Designing a small helical binder for a bacterial thioesterase

How does a helical protein cover a surface that is part grease and part charge? This site on a bacterial thioesterase mixes aromatic and aliphatic side chains with acidic ones, spread over helix, strand and loop. A binder has to shield the oily parts from water without stranding a charge or crowding its own fold.

The target sequence is: MSETFFSLEIQPRFNETDGLGHINNTVLPVWFEAAREPVFEIFNPSLDLSQWNLIVAGFTIAYTSPTNYGKPVSVKTWISRVGNSSFEVAQQSWQEGKMTAEAKTTLVHYDYGIDKSQPISAEVKSQLAKLTGE

The starting binder, a three-helix design of 73 residues, is: QEEEEDEDEMFKWKREAFKEMIAILKKNGLENNAELRRAAILALLSPDRGRAEALFREFKRLVRRVKKARKKQ

The predicted pose of the binder on its target:
């Protein structure tokens, strides 16, 4: 409970490789997507779709070195910005002590019933603020 | 400007997909099916339009599969 980031270990699969033995760049966004799930649980612990309250507003990724098949990859996930109704999830993929990609995802606390953003509660803001990535 | 318009179209798609998936689940009495909820959430939270559309199609296929399994009872 004193963790400042979430971590997900991934074992790359052979069918995820390109012709050079590197993991295809289209795979990493999928890994990052899976790694964001604990953040969604902060807003909706039961993941109840009828009460769903998040929408993705943006995603960027930079590939900083090749990700190789045959070695595990660690995905680090934390919160890099908290606004009134939006927040930014930061992620990095690491292999053998070297960063292979980094990404930012902008999420909005959203009321689908009235199609508007809504403020993030003080309780949720407090939880997000603990995820500093240290 | 082009990136901003693409984000608006994705945002619009997500809102419509949410409403459609909820309607499908309600129509079939499947709102509490955990597998279908997770499938729907994946489609809503993918930032890539093509992947989100593929996940939405998979959600619909899964609904059909669950409905078929229920009729075999």
């Amino acid at each position: 409970m004193s963790e400042t980031f979430f971590s997900l270990e991934i074992q790359p699969r052979f069918n995820e490789t390109d012709g050079l033995g590197h993991i295809n760049n289209t795979v990493l966004p999928v890994w990052f997507e899976a790694a964001r799930e604990p953040v969604f649980e902060i807003f909706n612990p039961s993941l109840d779709l009828s009460q769903w309250n998040l929408i993705v507003a943006g995603f960027t990724i930079a590939y900083t070195s090749p990700t190789n098949y045959g070695k595990p990859v660690s995905v680090k996930t934390w919160i890099s910005r908290v606004g009134n109704s939006s927040f930014e999830v930061a992620q990095q993929s690491w292999q053998e002590g070297k960063m292979t990609a980094e990404a930012k995802t902008t999420l909005v606390h959203y009321d689908y019933g009235i199609d508007k953003s809504q403020p993030i509660s003080a309780e949720v803001k407090s939880q997000l603020a603990k995820l500093t990535g240290e | 400007q082009e990136e901003e318009e693409d984000e608006d179209e994705m945002f619009k798609w997500k809102r419509e997909a949410f409403k459609e998936m909820i309607a499908i689940l309600k129509k079939n009495g499947l709102e509490n099916n955990a597998e279908l909820r997770r499938a729907a959430i994946l489609a809503l939270l993918s930032p890539d339009r093509g992947r989100a559309e593929a996940l939405f199609r998979e959600f619909k296929r899964l609904v059909r599969r669950v409905k078929k399994a229920r009729k075999k009872q």

Every structure and every effect on binding described here comes from computation, not from experiment. Each design is compared with the parent sequence, meaning the most favorable binder found up to that point.

1. In predicted binding, is K to A at position 14 an improvement or a regression from the parent sequence? An improvement. In the binder's first helix, K14 lies against the target's I55. Alanine keeps that contact, and the binder's L45 now reaches I55 too. Removing a long, charged side chain probably lets the nonpolar surfaces close together. A14 is carried forward.

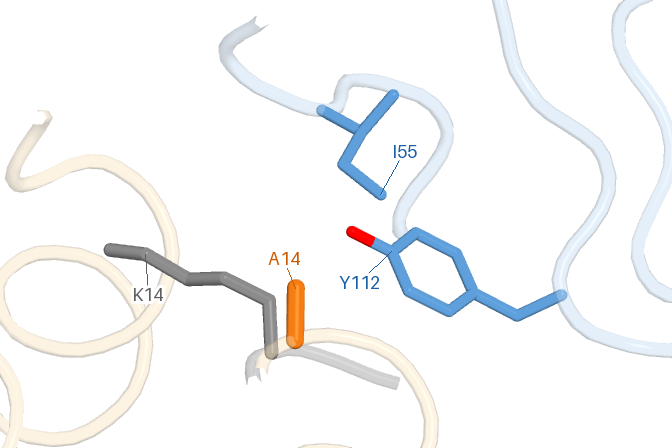
K to A at position 14 beside target I55 and Y112, with the old side chain gray, the new one orange and target residues blue. Dashes in these pictures mark polar contacts in a single prediction; only those that persist from model to model count as bonds in the text.

2. How does modelled binding respond to R to T at position 15, R to F at 38 and L to F at 45? It is severely impaired, and no reliable bound arrangement emerges. In the parent sequence, binder R15 meets target Y110 and D115, binder R38 forms a salt bridge with target E37, and binder L45 sits among target F40, W52, L54, I55 and V56. Losing the arginines or forcing a rigid ring into that hydrophobic patch could each be responsible. All three mutations are dropped.

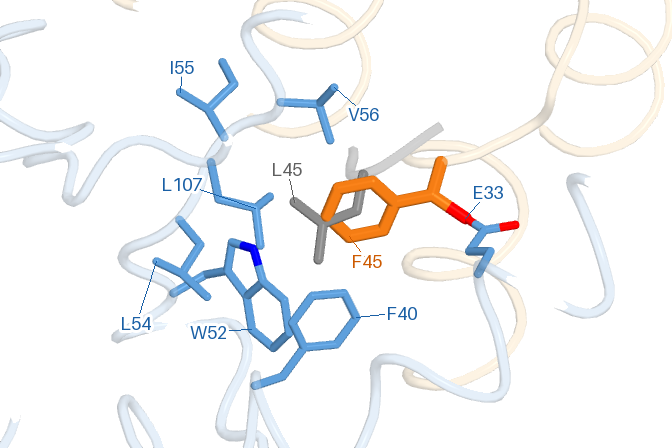
L to F at position 45, with target F40, W52, L54, I55 and V56.

3. Does A to T at position 40 raise the predicted affinity? No, it drops. This second-helix position touches target L49 with either side chain, and the design even adds contacts, from binder F18 to target W52 and binder I41 to target F40. The contacts therefore do not explain the loss. Threonine's polar, branched side chain may suit a helix beside a leucine less well. A40 stays.

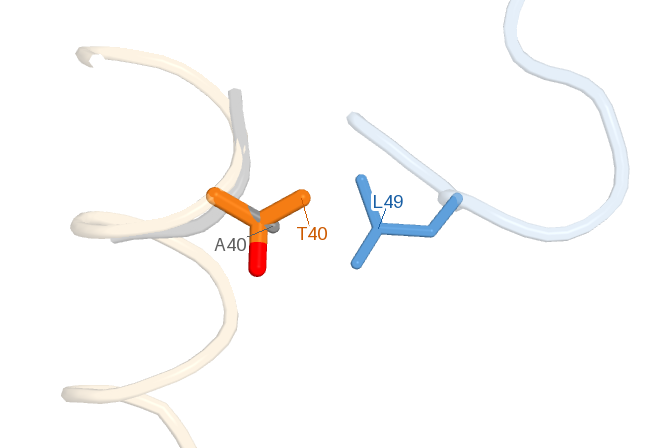
A to T at position 40, next to target L49.

4. If only predicted gains are worth keeping, does a design with F to R at position 18, R to H at 38 and A to Q at 40 qualify? It does not; computed binding falls steeply, and the binder cannot be placed with confidence. Binder F18 and A40 both cover target L49 in the parent sequence, with F18 also against target Y112. Large polar replacements plausibly spoil that cover, while histidine may not sustain the salt bridge to target E37. The causes cannot be separated, and the design is set aside.

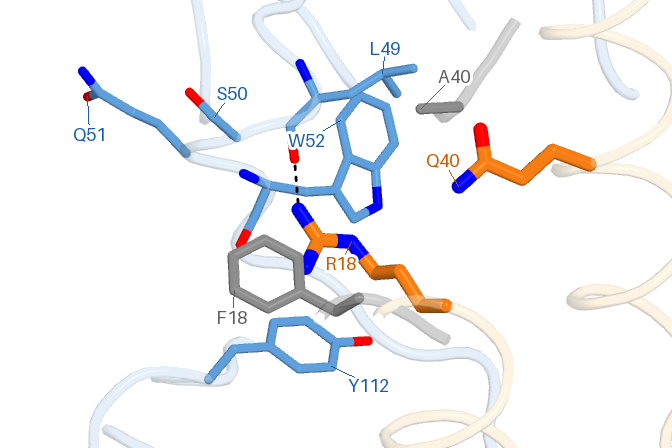
F to R at position 18 and A to Q at 40, with target L49, W52 and Y112.

5. Do E to A at position 7, I to V at 41 and K to A at 71 move predicted binding forward or back? Neither; the design performs on par. Binder positions 7 and 71 have no lasting hold on the target before or after. In the second helix, the shorter V41 gives up target L47 but keeps target W52, which suggests that the L47 contact is dispensable. The parent sequence is unchanged.

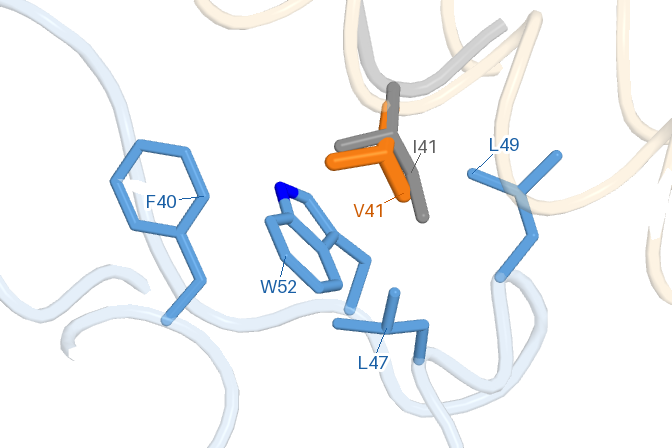
I to V at position 41, among target F40, L47, L49 and W52.

6. What happens to computed binding with D to A at position 6, I to Y at 22 and S to R at 46? It is badly impaired, leaving no trustworthy model of the complex. Binder D6 is off the interface, but binder I22 rests on target L49, and the binder's loop residue S46 hydrogen-bonds to target E33. Arginine might seem a natural partner for that glutamate, yet both it and tyrosine need much more room than the residues they replace. Crowding is a possible cause, and nothing is kept.

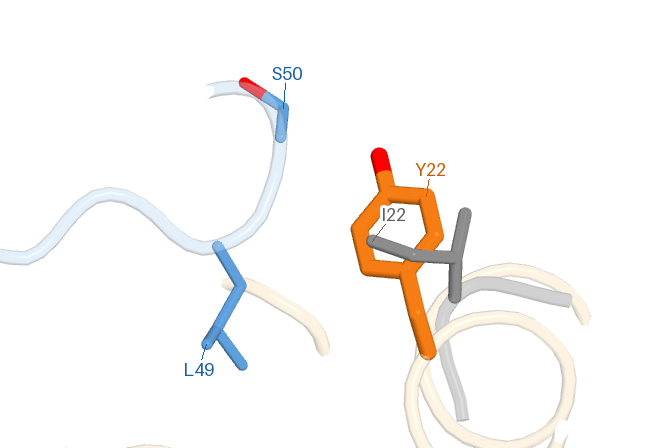
I to Y at position 22, near target L49 and S50.

7. Is affinity expected to improve with E to K at position 7? No, it holds steady. Neither side chain engages the target consistently, so the reversed charge probably faces water. Binder F18 picks up target W52 without evident benefit. E7 remains.

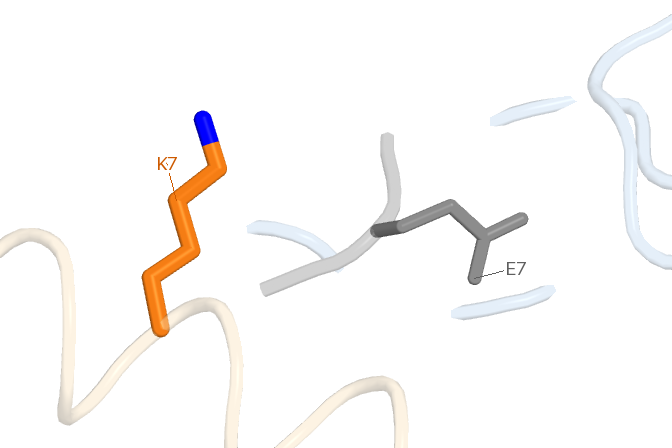
E to K at position 7, with the old binder laid onto the new pose and no target residue near enough to draw.

8. Do F to M at position 11, I to V at 41 and P to T at 47 earn a place on predicted binding? They do; it goes up. Binder M11 keeps target I55 and A57 but releases V108 and Y110. Binder V41 again keeps only target W52, and T47, in the binder's loop, meets target F59 as proline did. Elsewhere, binder E7 gains target G58, while binder L45 loses target I55 and V56. A flexible methionine or a less constrained loop may seat the binder better, but the contacts do not show which mutation matters. All three enter the parent sequence.

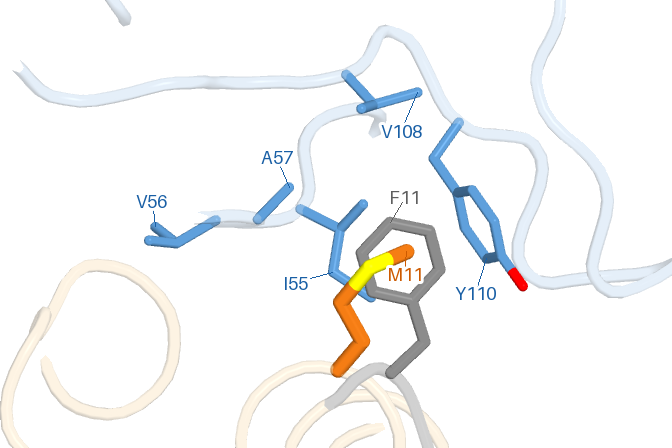
F to M at position 11, with target I55, A57, V108 and Y110.

9. Is the design with E to N at position 2, M to R at 11 and F to H at 18 predicted to bind better or worse? Neither; it is about level. Binder position 2 stays clear of the target, and R11 retains target I55, presumably through its aliphatic stem, while losing A57. Binder H18 keeps target L49 and Y112, adds W52, and hydrogen-bonds to the L49 backbone. Among other shifts, binder K19 loses its salt bridge to target D115. Gains and losses may cancel, and the design is not adopted.

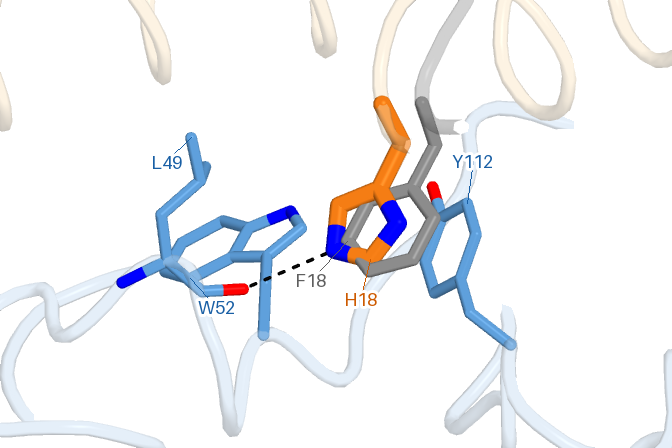
F to H at position 18, with target L49, W52 and Y112.

10. What does F to H at position 18 do to modelled binding by itself? It leaves it essentially unchanged. Histidine preserves the ring's contacts with target L49 and Y112 and adds the hydrogen bond to the L49 backbone. That bond may only repay the cost of taking a polar ring out of water. F18 stays in the parent sequence.

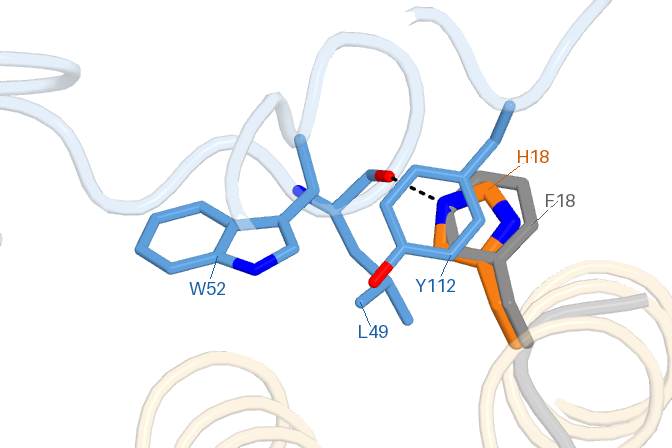
F to H at position 18 as a single mutation, beside target L49, W52 and Y112.

11. Do R to K at position 15, F to L at 18 and T to P at 47 strengthen predicted affinity? No, it is steady. Binder K15 keeps target Y110 and D115, now with a hydrogen bond and a salt bridge respectively, and reaches I55 and Y112. Binder L18 covers target L49, W52 and Y112, and binder P47 still meets target F59. However, binder K19 loses its bridge to target D115, and binder E7 and M11 slip off target G58 and A57. The contacts seem redistributed more than improved, so the parent sequence stands.

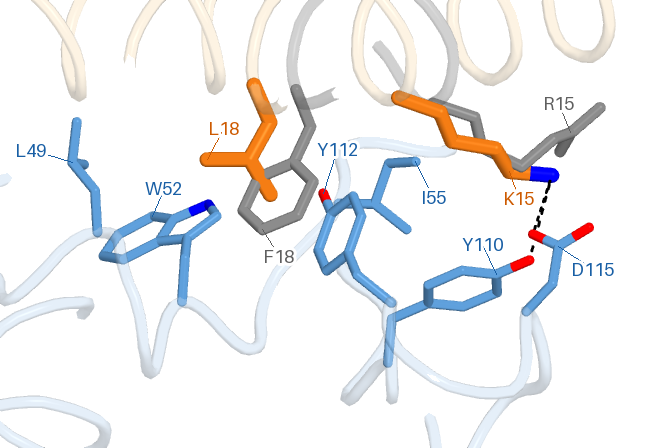
R to K at position 15 and F to L at 18, with target L49, W52, Y110, Y112 and D115.

12. With a predicted gain as the bar, do F to H at position 18, A to R at 34 and S to A at 46 clear it? They do; computed binding rises. Binder H18 again bonds to the backbone of target L49. Binder position 34, previously out of contact, now grazes target P45, S46 and L47. Binder A46 gives up the hydrogen bond to target E33 and only brushes E33 and V56. Binder R37 gains target L47, while binder K19 loses target D115. Since H18 alone is neutral, the benefit probably involves the other mutations, though their faint contacts hardly explain it. All three are carried forward.

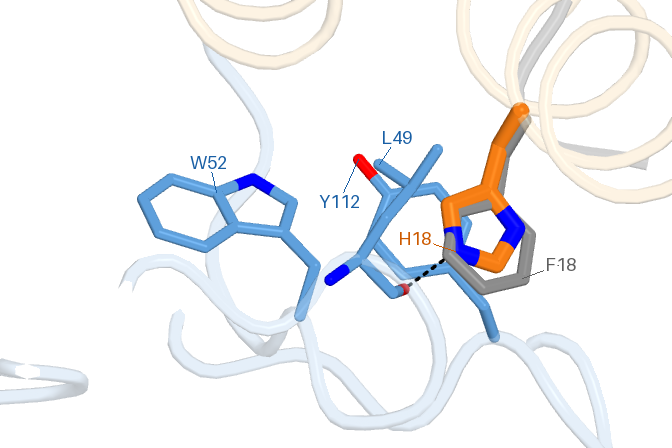
F to H at position 18 in this design, near target L49, W52 and Y112.

13. Is L to M at position 45 a step up or down in expected binding? A step up. In the current parent sequence, binder L45 touches only target F40 and W52. Methionine keeps both and extends to L54, I55 and V56, although binder R37 and R38 let go of target L47. Its long, unbranched side chain can probably follow the contours of this hydrophobic patch better. M45 is retained.

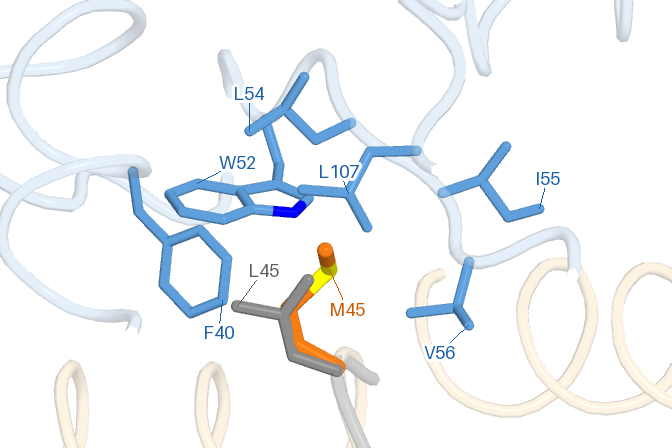
L to M at position 45, among target F40, W52, L54, I55 and V56.

14. How does predicted binding fare with E to H at position 3, E to A at 7 and N to S at 33? It is about the same. Binder positions 3 and 33 stay away from the target. Binder E7 now rests against target A57, whereas alanine only skims A57 and G58, and binder R37 loses target D48. These contacts appear to matter little, and the mutations are left behind.

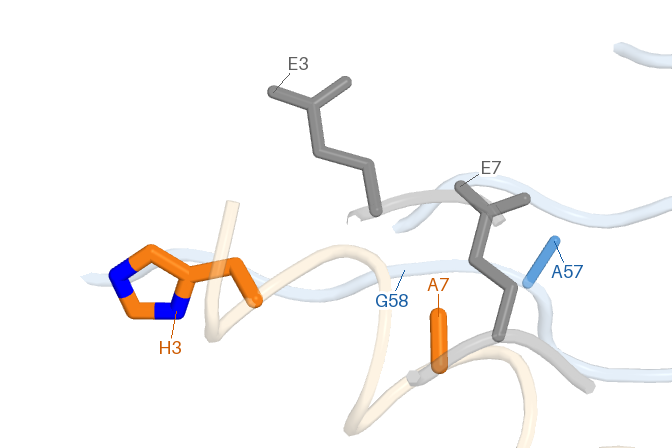
E to A at position 7 and E to H at 3, with target A57 and G58.

15. Is affinity predicted to rise with M to I at position 11, L to V at 44 and A to Q at 46? No, it falls. Binder I11 still meets target I55, and binder Q46 restores a hydrogen bond to target E33. But where binder L44 lies firmly against target W52, valine only grazes it, along with L49 and Y112. Binder E7 also loses target A57, and binder R37 its bond to the target's S46 backbone. Poorer cover of the tryptophan is a plausible, though unisolated, cause. The parent sequence is kept.

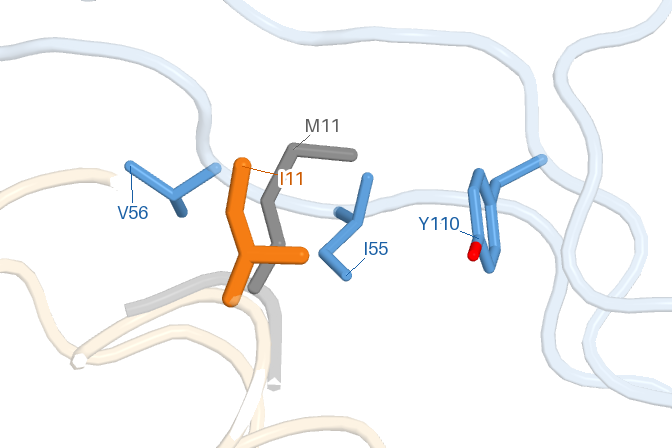
M to I at position 11, with target I55, V56 and Y110.

16. Judged on predicted binding, are A to E at position 14, R to W at 37 and V to G at 41 worth keeping? They are not; it drops sharply, and no dependable binding mode is found. Glutamate returns a charge to the spot beside target I55. Tryptophan replaces the arginine that bonds to the target's S46 backbone and lies against target D48. Glycine removes the side chain covering target F40 and W52, and may loosen the second helix. Any of these could contribute, and all are discarded.

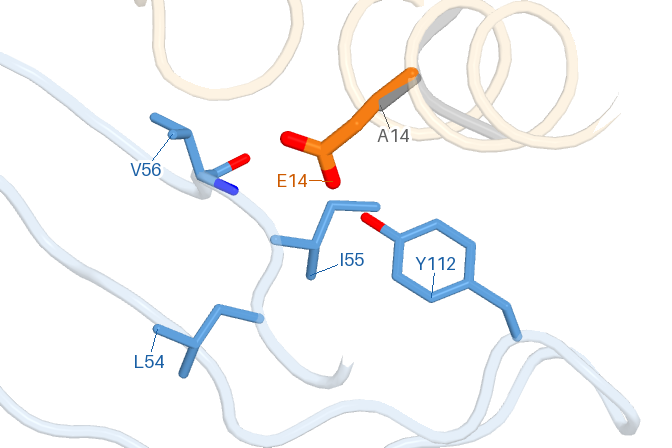
A to E at position 14, with the variant laid onto the earlier design's pose near target L54, I55, V56 and Y112.

The best binder overall is design 13, which has a confidently modelled interface and is predicted to bind far better than the start. It carries M11, A14, H18, R34, V41, M45, A46 and T47.

Its sequence is: QEEEEDEDEMMKWAREAHKEMIAILKKNGLENNRELRRAAVLALMATDRGRAEALFREFKRLVRRVKKARKKQ

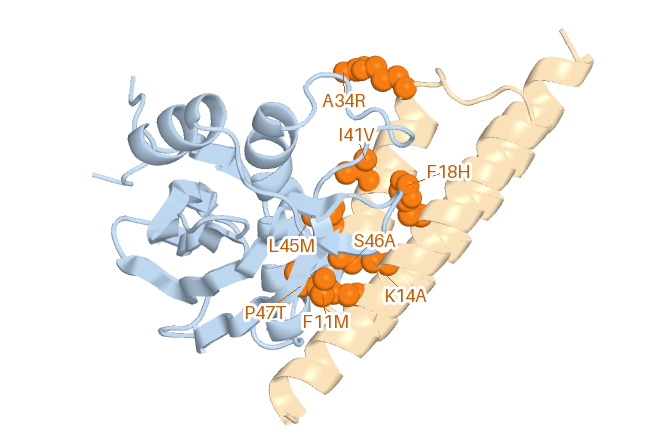
The whole final complex, with the target pale blue, the binder pale orange and side chains that differ from the start as orange spheres.

So what does this target want? The predictions favor a fitted nonpolar center over target F40, W52 and L54 to V56. The clearest evidence is for flexible methionine at binder position 45 and small alanine at 14, each beneficial alone. Binder L44 and a valine or isoleucine at 41 cover target W52, while M11 adds cover for target I55. Target L49 is enclosed by binder A40, I22 and position 18, where phenylalanine, histidine and leucine all appear acceptable.

Around that center, the favored models pair binder R15 with target D115, binder R38 with target E37 and binder R51 with target E33. Binder R37 bonds to the target's backbone, and binder T47 meets target F59. The individual worth of these contacts is untested.

The predictions disfavor threonine at binder position 40. More tentatively, because these mutations come in groups, they warn against bulky rings at 22, 37 and 45, charge at 14 and 18, long polar residues at 40 and 46, shrinking 44, glycine at 41, and giving up the positive charges at 15 and 38. Changes at the binder's outlying positions offer little, and an extra hydrogen bond or contact does not by itself bring a predicted gain.